Side-chain swaps in a nanobody against TsaE

The target is the tRNA threonylcarbamoyladenosine biosynthesis protein TsaE from Candidatus Lloydbacteria.

Target sequence: MKDLAPHHESASVVALYGDLGSGKTTFVQAVAKALGVRATIISPTFVLERAYTLKDQPFARLLHIDCYRIEKSDEMCALNWDEKIRNPKNIIFVEWAERIEDTLPPNTVRIYFEHVDETMRRIAVKTPMTKNRNF

Starting nanobody, numbered sequentially like the target: QVQLVESGGGLVQAGGSLRLSCAASRSDVNINTMGWYRQAPGKQRELVADIFSRGTTDYADSVKGRFTIARDNAKNTAYLQMNSLKPEDTAVYYCNAILLSGSVRVLWGQGTQVTVSS

This is the structural model for those sequences.
């Protein structure tokens, strides 16, 4: 995640797919720690969104959004989603992103937390190839 | 259980065309993305094309303008139209799908040989 550079005109959006306990929130905690966030990162399932100010980083804000309770993607208007994804100083992590798939920007990085068996998880990452020439 | 059934490979001369198909064995499951990877002998498996349930596509630079991916969501079936084939397109092509029904499952097809002769 520290290798991601801000886009010129848009936020950096990372969509996370996986069941409860699959490691999505743990992943966000690790990235946030690497970006200097000292606060305890708690899944925002019931509050929908939490924001964290970043210092001395390419991004100014980390937004953590959990769409578990979203039923229709147009509910994202209440979060000013369109404004958030246009701000290049935002890095945004979206759990349960399938609920808002049609609102995700074209440059969204998608991370799938695969359930292999009771003791094994794997991560599959899909990045937009217009920004990803050698992957 | 959900399986991916692939078809459409074969031998073709350079400049020719092939169409690959990949069908999930069930149409009543949520498949987030479908696509193809390919692996030539001695090389790593590489992404060729992906298509998401809402129609967004991604292509490897090496195939842009020559390959087109399409998807029939009602049948959970994807199609890869491969035009202007080159010998460097020779590989085993693997269908890939990501199933979001219940837990996340990554599915792979058995692989389909595509051979492009010069």
């Amino acid at each position: 995640m520290k290798d991601l550079a801000p886009h010129h005109e848009s936020a950096s959006v990372v969509a996370l797919y996986g069941d409860l306990g699959s490691g999505k929130t743990t992943f966000v905690q690790a990235v946030a720690k690497a970006l200097g966030v000292r606060a305890t990162i708690i899944s925002p399932t019931f509050v929908l969104e939490r924001a964290y100010t970043l210092k001395d980083q390419p991004f100014a804000r980390l937004l953590h959004i959990d769409c578990y309770r979203i039923e229709k993607s147009d509910e994202m208007c209440a979060l000013n989603w369109d404004e958030k994804i246009r701000n290049p100083k935002n890095i945004i992590f979206v759990e349960w992103a399938e609920r808002i798939e049609d609102t995700l920007p074209p440059n969204t990085v998608r991370i799938y937390f695969e359930h292999v068996d009771e003791t094994m998880r794997r991560i599959a990452v899909k990045t937009p190839m217009t920004k990803n020439r050698n992957f | 259980q959900v399986q991916l059934v692939e078809s459409g490979g074969g031998l073709v001369q350079a400049g020719g065309s092939l169409r690959l198909s990949c069908a999930a064995s069930r149409s009543d499951v949520n498949i987030n993305t479908m696509g193809w990877y390919r692996q030539a002998p001695g090389k790593q498996r590489e992404l060729v094309a992906d298509i998401f349930s809402r129609g967004t596509t991604d292509y490897a630079d090496s195939v842009k303008g020559r390959f087109t991916i399409a998807r029939d969501n009602a049948k959970n079936t994807a199609y890869l139209q491969m035009n202007s084939l080159k010998p460097e397109d020779t590989a085993v092509y693997y269908c890939n799908a990501i199933l979001l029904s219940g837990s996340v499952r990554v599915l792979w097809g058995q692989g389909t040989q595509v051979t492009v002769s010069s």

Nothing here has been tested at the bench, so all structures and binding effects are computed predictions.

1. When L100I/R105S is introduced, the predicted complex is about as tight as the starting one. In the binder's CDR3, Ile100 keeps leucine's contacts with the target's Tyr17 and Glu98 and adds Tyr112. Ser105 gives up arginine's hydrogen bond to the backbone of target His115 and only grazes Glu114, while binder Gly102 gains a backbone hydrogen bond to target Asp19. Gains and losses may cancel, and the starting sequence remains the working design.

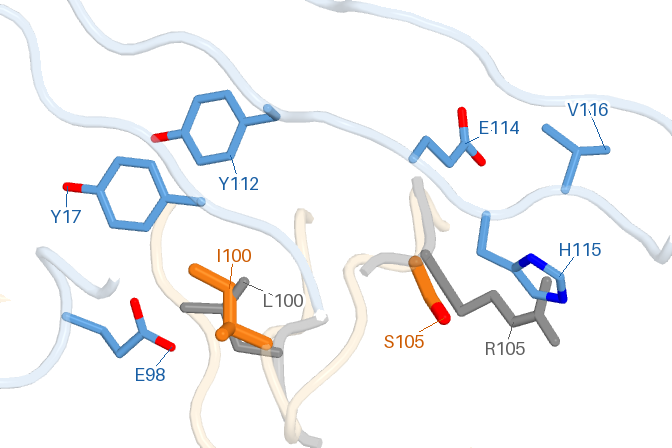
L100I/R105S near target Tyr17, Glu98, Tyr112 and His115, with old side chains gray, new ones orange and target residues blue. In every panel, a dashed line is a polar contact in that particular model; some don't hold up in repeat predictions, and the text doesn't count them.

2. Carrying T33V, the binder is predicted to bind better than the working design. Thr33 in CDR1 rests against the target's Lys126, whereas Val33 only brushes Lys126 and Tyr112. Binder Leu100 picks up Tyr112, and binder Ile98 loses Lys126. The contacts don't clearly explain the gain, though trading a hydroxyl for a methyl may suit the nearby ring and the lysine's hydrocarbon stem. T33V is kept.

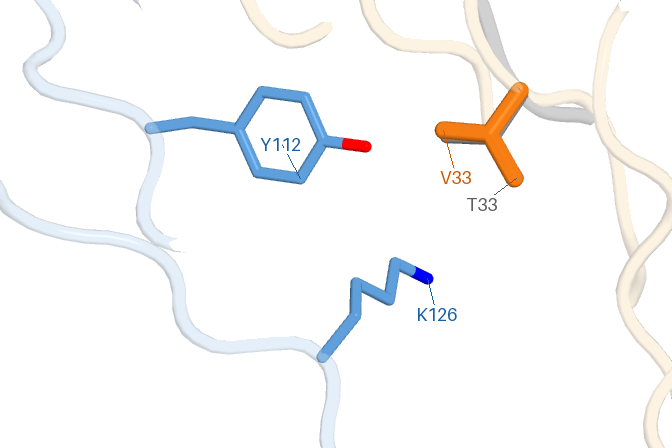
T33V beside target Tyr112 and Lys126.

3. The modeled complex suggests that F52L greatly loosens binding. Phe52 in CDR2 lies against the target's Arg110, and with leucine the mutant has no reliable placement. A flat ring may offer arginine a surface that a branched aliphatic side chain cannot. Phe52 stays.

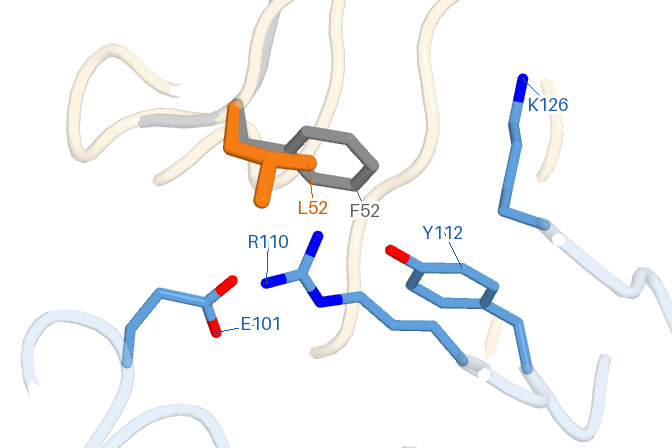
F52L overlaid on the earlier pose, with target Glu101, Arg110, Tyr112 and Lys126.

4. With V104N in place, predicted binding is far weaker than for the working design. Val104 in CDR3 nestles against the target's Tyr17, Phe113 and Glu114, and the asparagine mutant finds no convincing binding mode. An amide probably fits poorly where a compact nonpolar group sat. The swap is dropped.

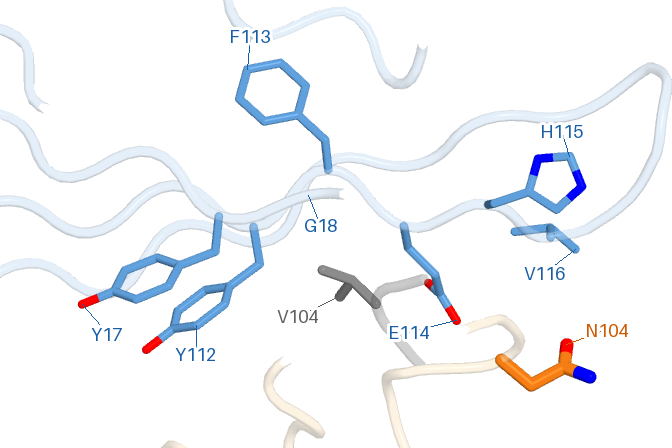
V104N overlaid on the earlier pose, with target Tyr17, Phe113 and Glu114.

5. For the binder carrying Y59N, the predicted association is on par with the working design. Either residue at this CDR2 position only skims the target's Met129, which probably explains the tolerance. Two hydrogen bonds disappear elsewhere, from binder Asn96 to target Lys126 and from the binder's Val106 backbone to target Glu114, without an evident cost. Tyr59 stays.

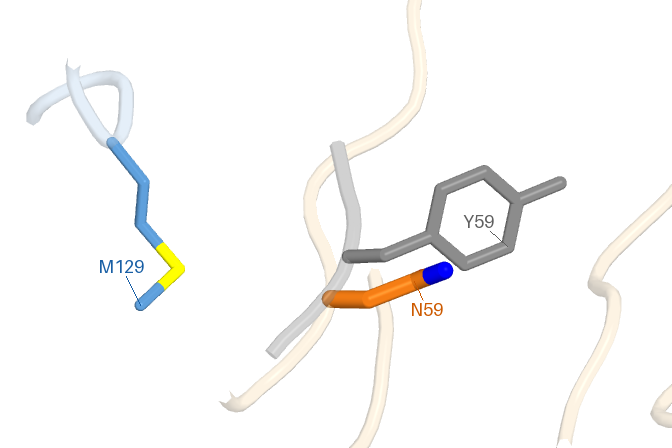
Y59N next to target Met129.

6. When F52Y/V104Q is introduced, the complex is predicted to be much weaker. The swaps alter both the ring against target Arg110 and the valine against target Tyr17, Phe113 and Glu114, and no dependable pose emerges. Glutamine is suspect, given the asparagine result, but this mutant alone cannot separate the two swaps. The pair is discarded.

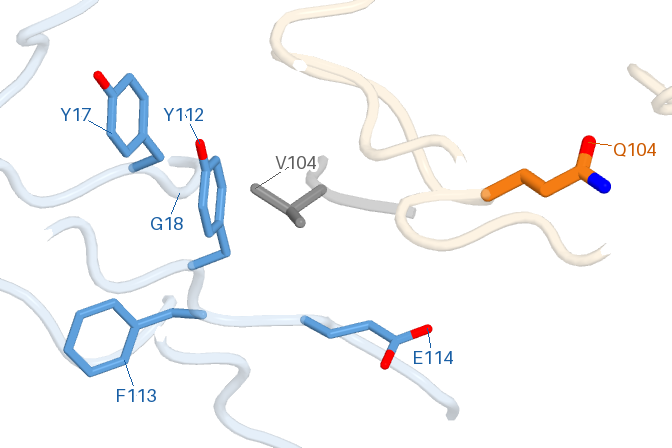
V104Q overlaid on the earlier pose, with target Tyr17, Tyr112, Phe113 and Glu114.

7. Carrying F52Y alone, the binder is expected to bind better than the working design. Tyr52 lies against the target's Arg110 just as phenylalanine does, while binder Val104 loses touch with target Tyr17. The hydroxyl may suit these charged surroundings, but no new hydrogen bond appears to account for the gain. The result points to V104Q as the problem in the previous mutant. F52Y is carried forward.

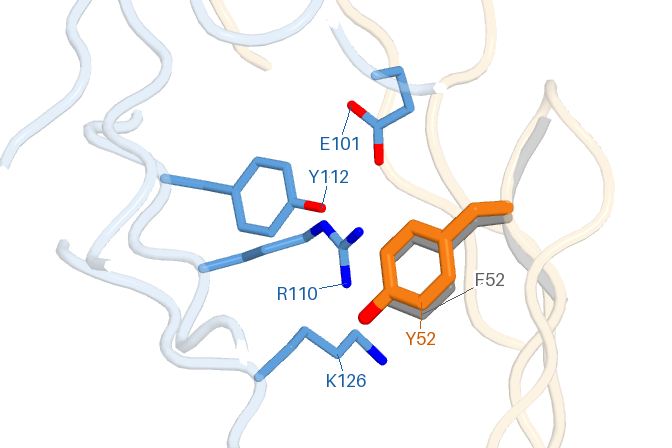
F52Y with target Glu101, Arg110, Tyr112 and Lys126.

8. The model suggests that Y52A/R54Y sharply loosens binding. Alanine removes the ring against target Arg110. Tyrosine replaces a CDR2 arginine that touches target Glu101 and forms a salt bridge with Asp102. The mutant cannot be placed with confidence, and either change could be responsible, although losing the ring would echo F52L. Neither is kept.

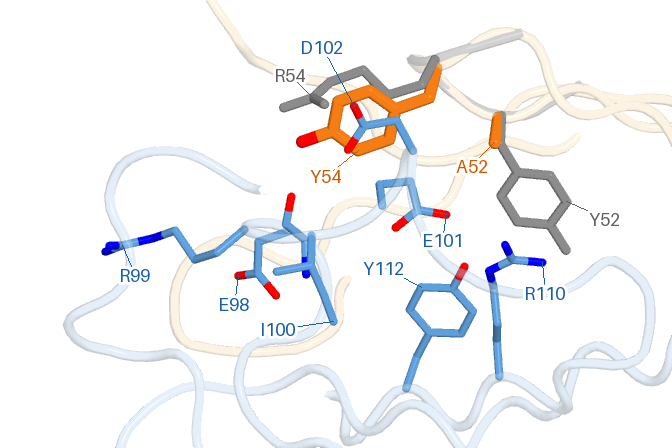
Y52A/R54Y overlaid on the earlier pose, with target Glu101, Asp102 and Arg110.

9. With N32R/S103V in place, computed binding is far weaker than for the working design. Asn32 in CDR1 hydrogen-bonds to the target's Glu101 and Tyr112, and Ser103 in CDR3 leans on target His115. The mutant has no trustworthy pose. Arginine may be too long to reproduce those bonds, or valine may disturb the loop. The working design is unchanged.

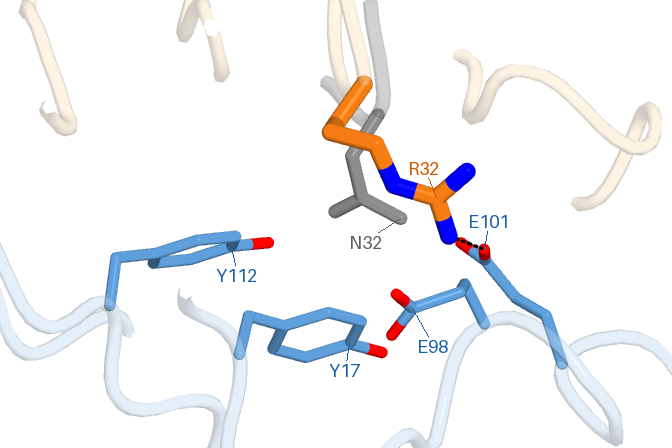
N32R among target Tyr17, Glu98, Glu101 and Tyr112.

10. For the binder carrying Y52D/Y59I, the predicted association is strongly disfavored, and no clear pose remains. Binder position 59 has only a glancing contact with target Met129 and already tolerates asparagine, so Y52D is the likelier cause, though it isn't isolated. Aspartate could in principle pair with target Arg110, but charge may be a poor substitute for the ring. Both swaps are dropped.

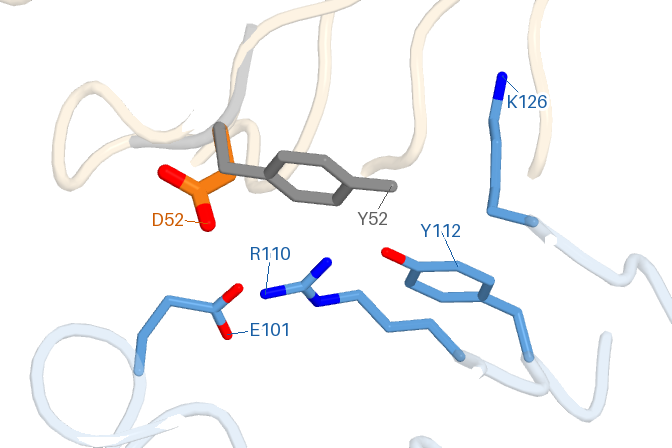
Y52D overlaid on the earlier pose, with target Glu101, Arg110, Tyr112 and Lys126.

11. When N32H/T56L is introduced, the modeled complex is tighter. His32 keeps asparagine's hydrogen bonds to the target's Glu101 and Tyr112, and now also presses against Tyr17 and Glu101. In CDR2, Leu56 just reaches target Arg110, where threonine has no consistent contact. Binder Val104 regains target Tyr17, while binder Arg54 loses its salt bridge to Asp102 and binder Leu100 loses Glu98. Histidine plausibly helps by adding ring surface while preserving the polar bonds, but the credit belongs to the pair. Both join the working design.

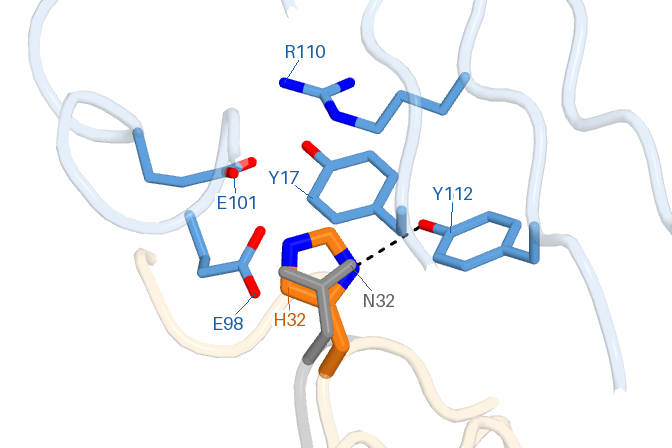
N32H with target Tyr17, Glu101, Arg110 and Tyr112.

12. Carrying R54L/V106I, the binder is predicted to bind better than the working design. Leu54 touches the target's Glu101 and Asp102 as arginine does, and with that salt bridge already gone, the charge may be expendable. In CDR3, Ile106 retains valine's contact and backbone hydrogen bond with target Glu114, and extends to Arg122, Ile123 and Ala124 on the neighboring strand. Binder Ser103 loses a hydrogen bond to target Asp19. Broader coverage of the strands is a reasonable explanation, though neither swap is tried alone. Both are kept.

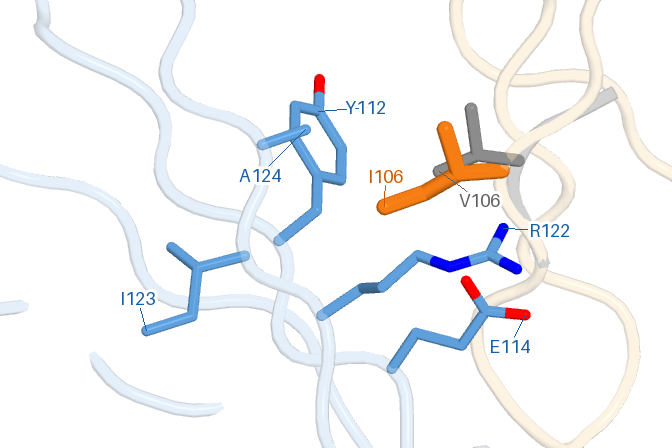
V106I with target Glu114, Arg122, Ile123 and Ala124.

13. The modeled complex suggests that N96D/G102R leaves binding about the same. In CDR3, Asp96 turns asparagine's hydrogen bond with target Lys126 into a salt bridge, and Arg102, like glycine, only brushes target Asp19. Binder Asp50 already pairs with that lysine, so a second acid may add little once the cost of shedding water is paid. The pair is not adopted.

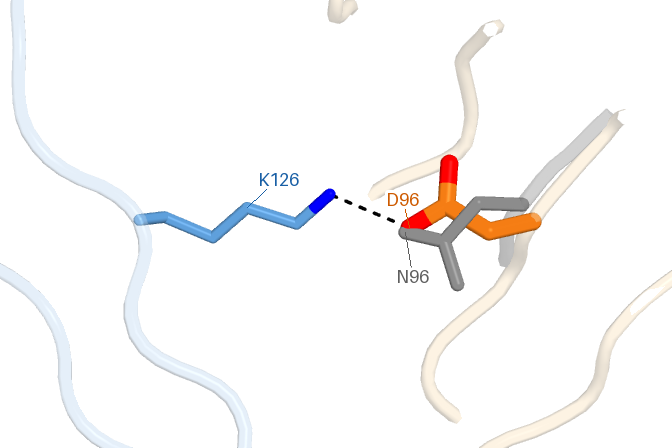
N96D beside target Lys126.

14. With V104L in place, binding is expected to be far weaker than for the working design. Val104 now fits against the target's Tyr17, Tyr112, Phe113 and Glu114, and the leucine mutant has no credible pose. Since leucine is also nonpolar, polarity cannot be the whole story here. The site seems to need valine's small size or its branching close to the backbone. Val104 stays.

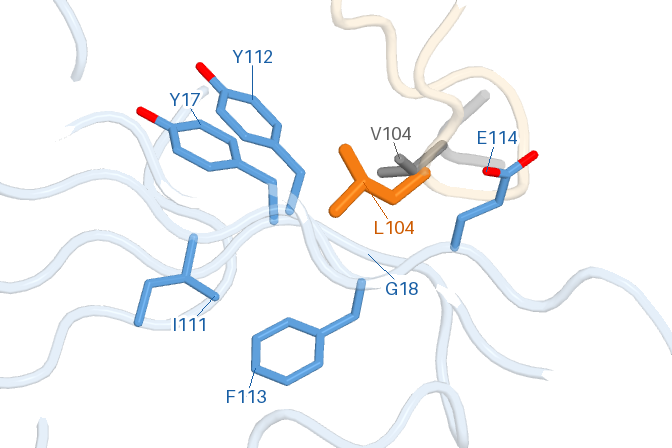
V104L overlaid on the earlier pose, with target Tyr17, Tyr112, Phe113 and Glu114.

15. For the binder carrying Y52F, the predicted association is heavily disfavored relative to the working design. Tyr52 rests on target Arg110, and restoring phenylalanine leaves the pose uncertain. The direction agrees with mutant 7, but the contacts don't explain the size, since earlier designs hold a pose with Phe52. The intervening swaps may have made the hydroxyl more important. Tyr52 stays.

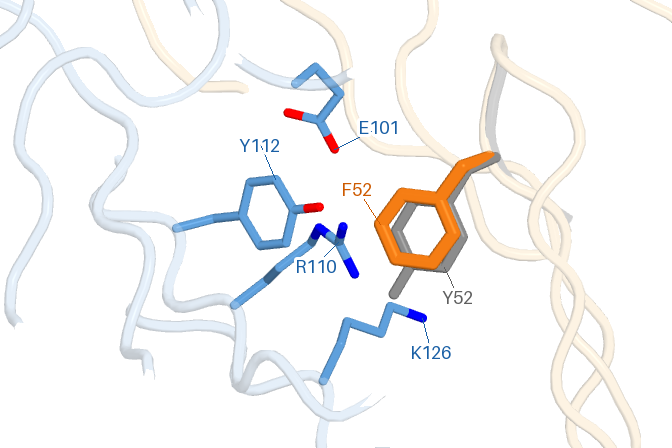
Y52F overlaid on the earlier pose, with target Glu101, Arg110, Tyr112 and Lys126.

The best design overall is mutant 12, which carries N32H/T33V/F52Y/R54L/T56L/V106I. It is predicted to bind far better than the starting nanobody, with moderate confidence in the modeled interface.

Final sequence: QVQLVESGGGLVQAGGSLRLSCAASRSDVNIHVMGWYRQAPGKQRELVADIYSLGLTDYADSVKGRFTIARDNAKNTAYLQMNSLKPEDTAVYYCNAILLSGSVRILWGQGTQVTVSS

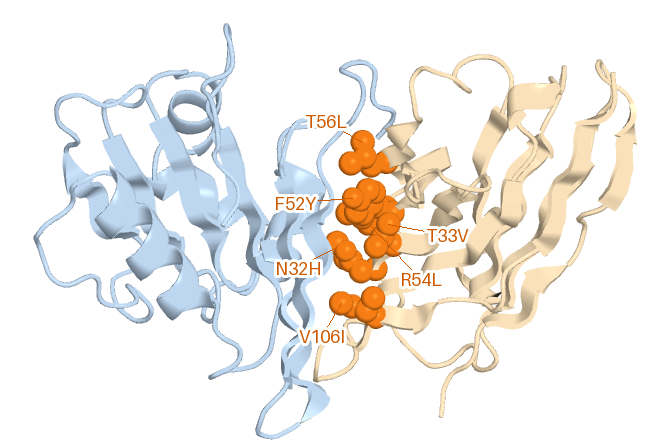
The whole final complex, with the target pale blue, the binder pale orange and the changed side chains as orange spheres.

The predictions favor close-fitting, largely nonpolar coverage of the target's strands. Binder Val104, Leu100 and Ile98 cover the patch around target Tyr17 and Tyr112, and Ile106 reaches from Glu114 across to Ala124. Binder position 52 does best with tyrosine against target Arg110, and position 32 suits histidine, which can both pack and hydrogen-bond to target Glu101 and Tyr112.

Target Lys126 has valine at binder position 33 alongside it, plus polar partners in binder Tyr37, Asp50 and Asn96, the first two of which are never varied. Leucines at binder positions 54 and 56 arrive in favorable pairs, and in the final model they meet target Glu101 and Asp102, and Arg133 and Phe135, respectively.

The models argue against polar or longer side chains at binder position 104, and against losing the ring at 52 or, in the final design, even its hydroxyl. Adding charges opposite complementary target residues brings no predicted gain in any pair tried.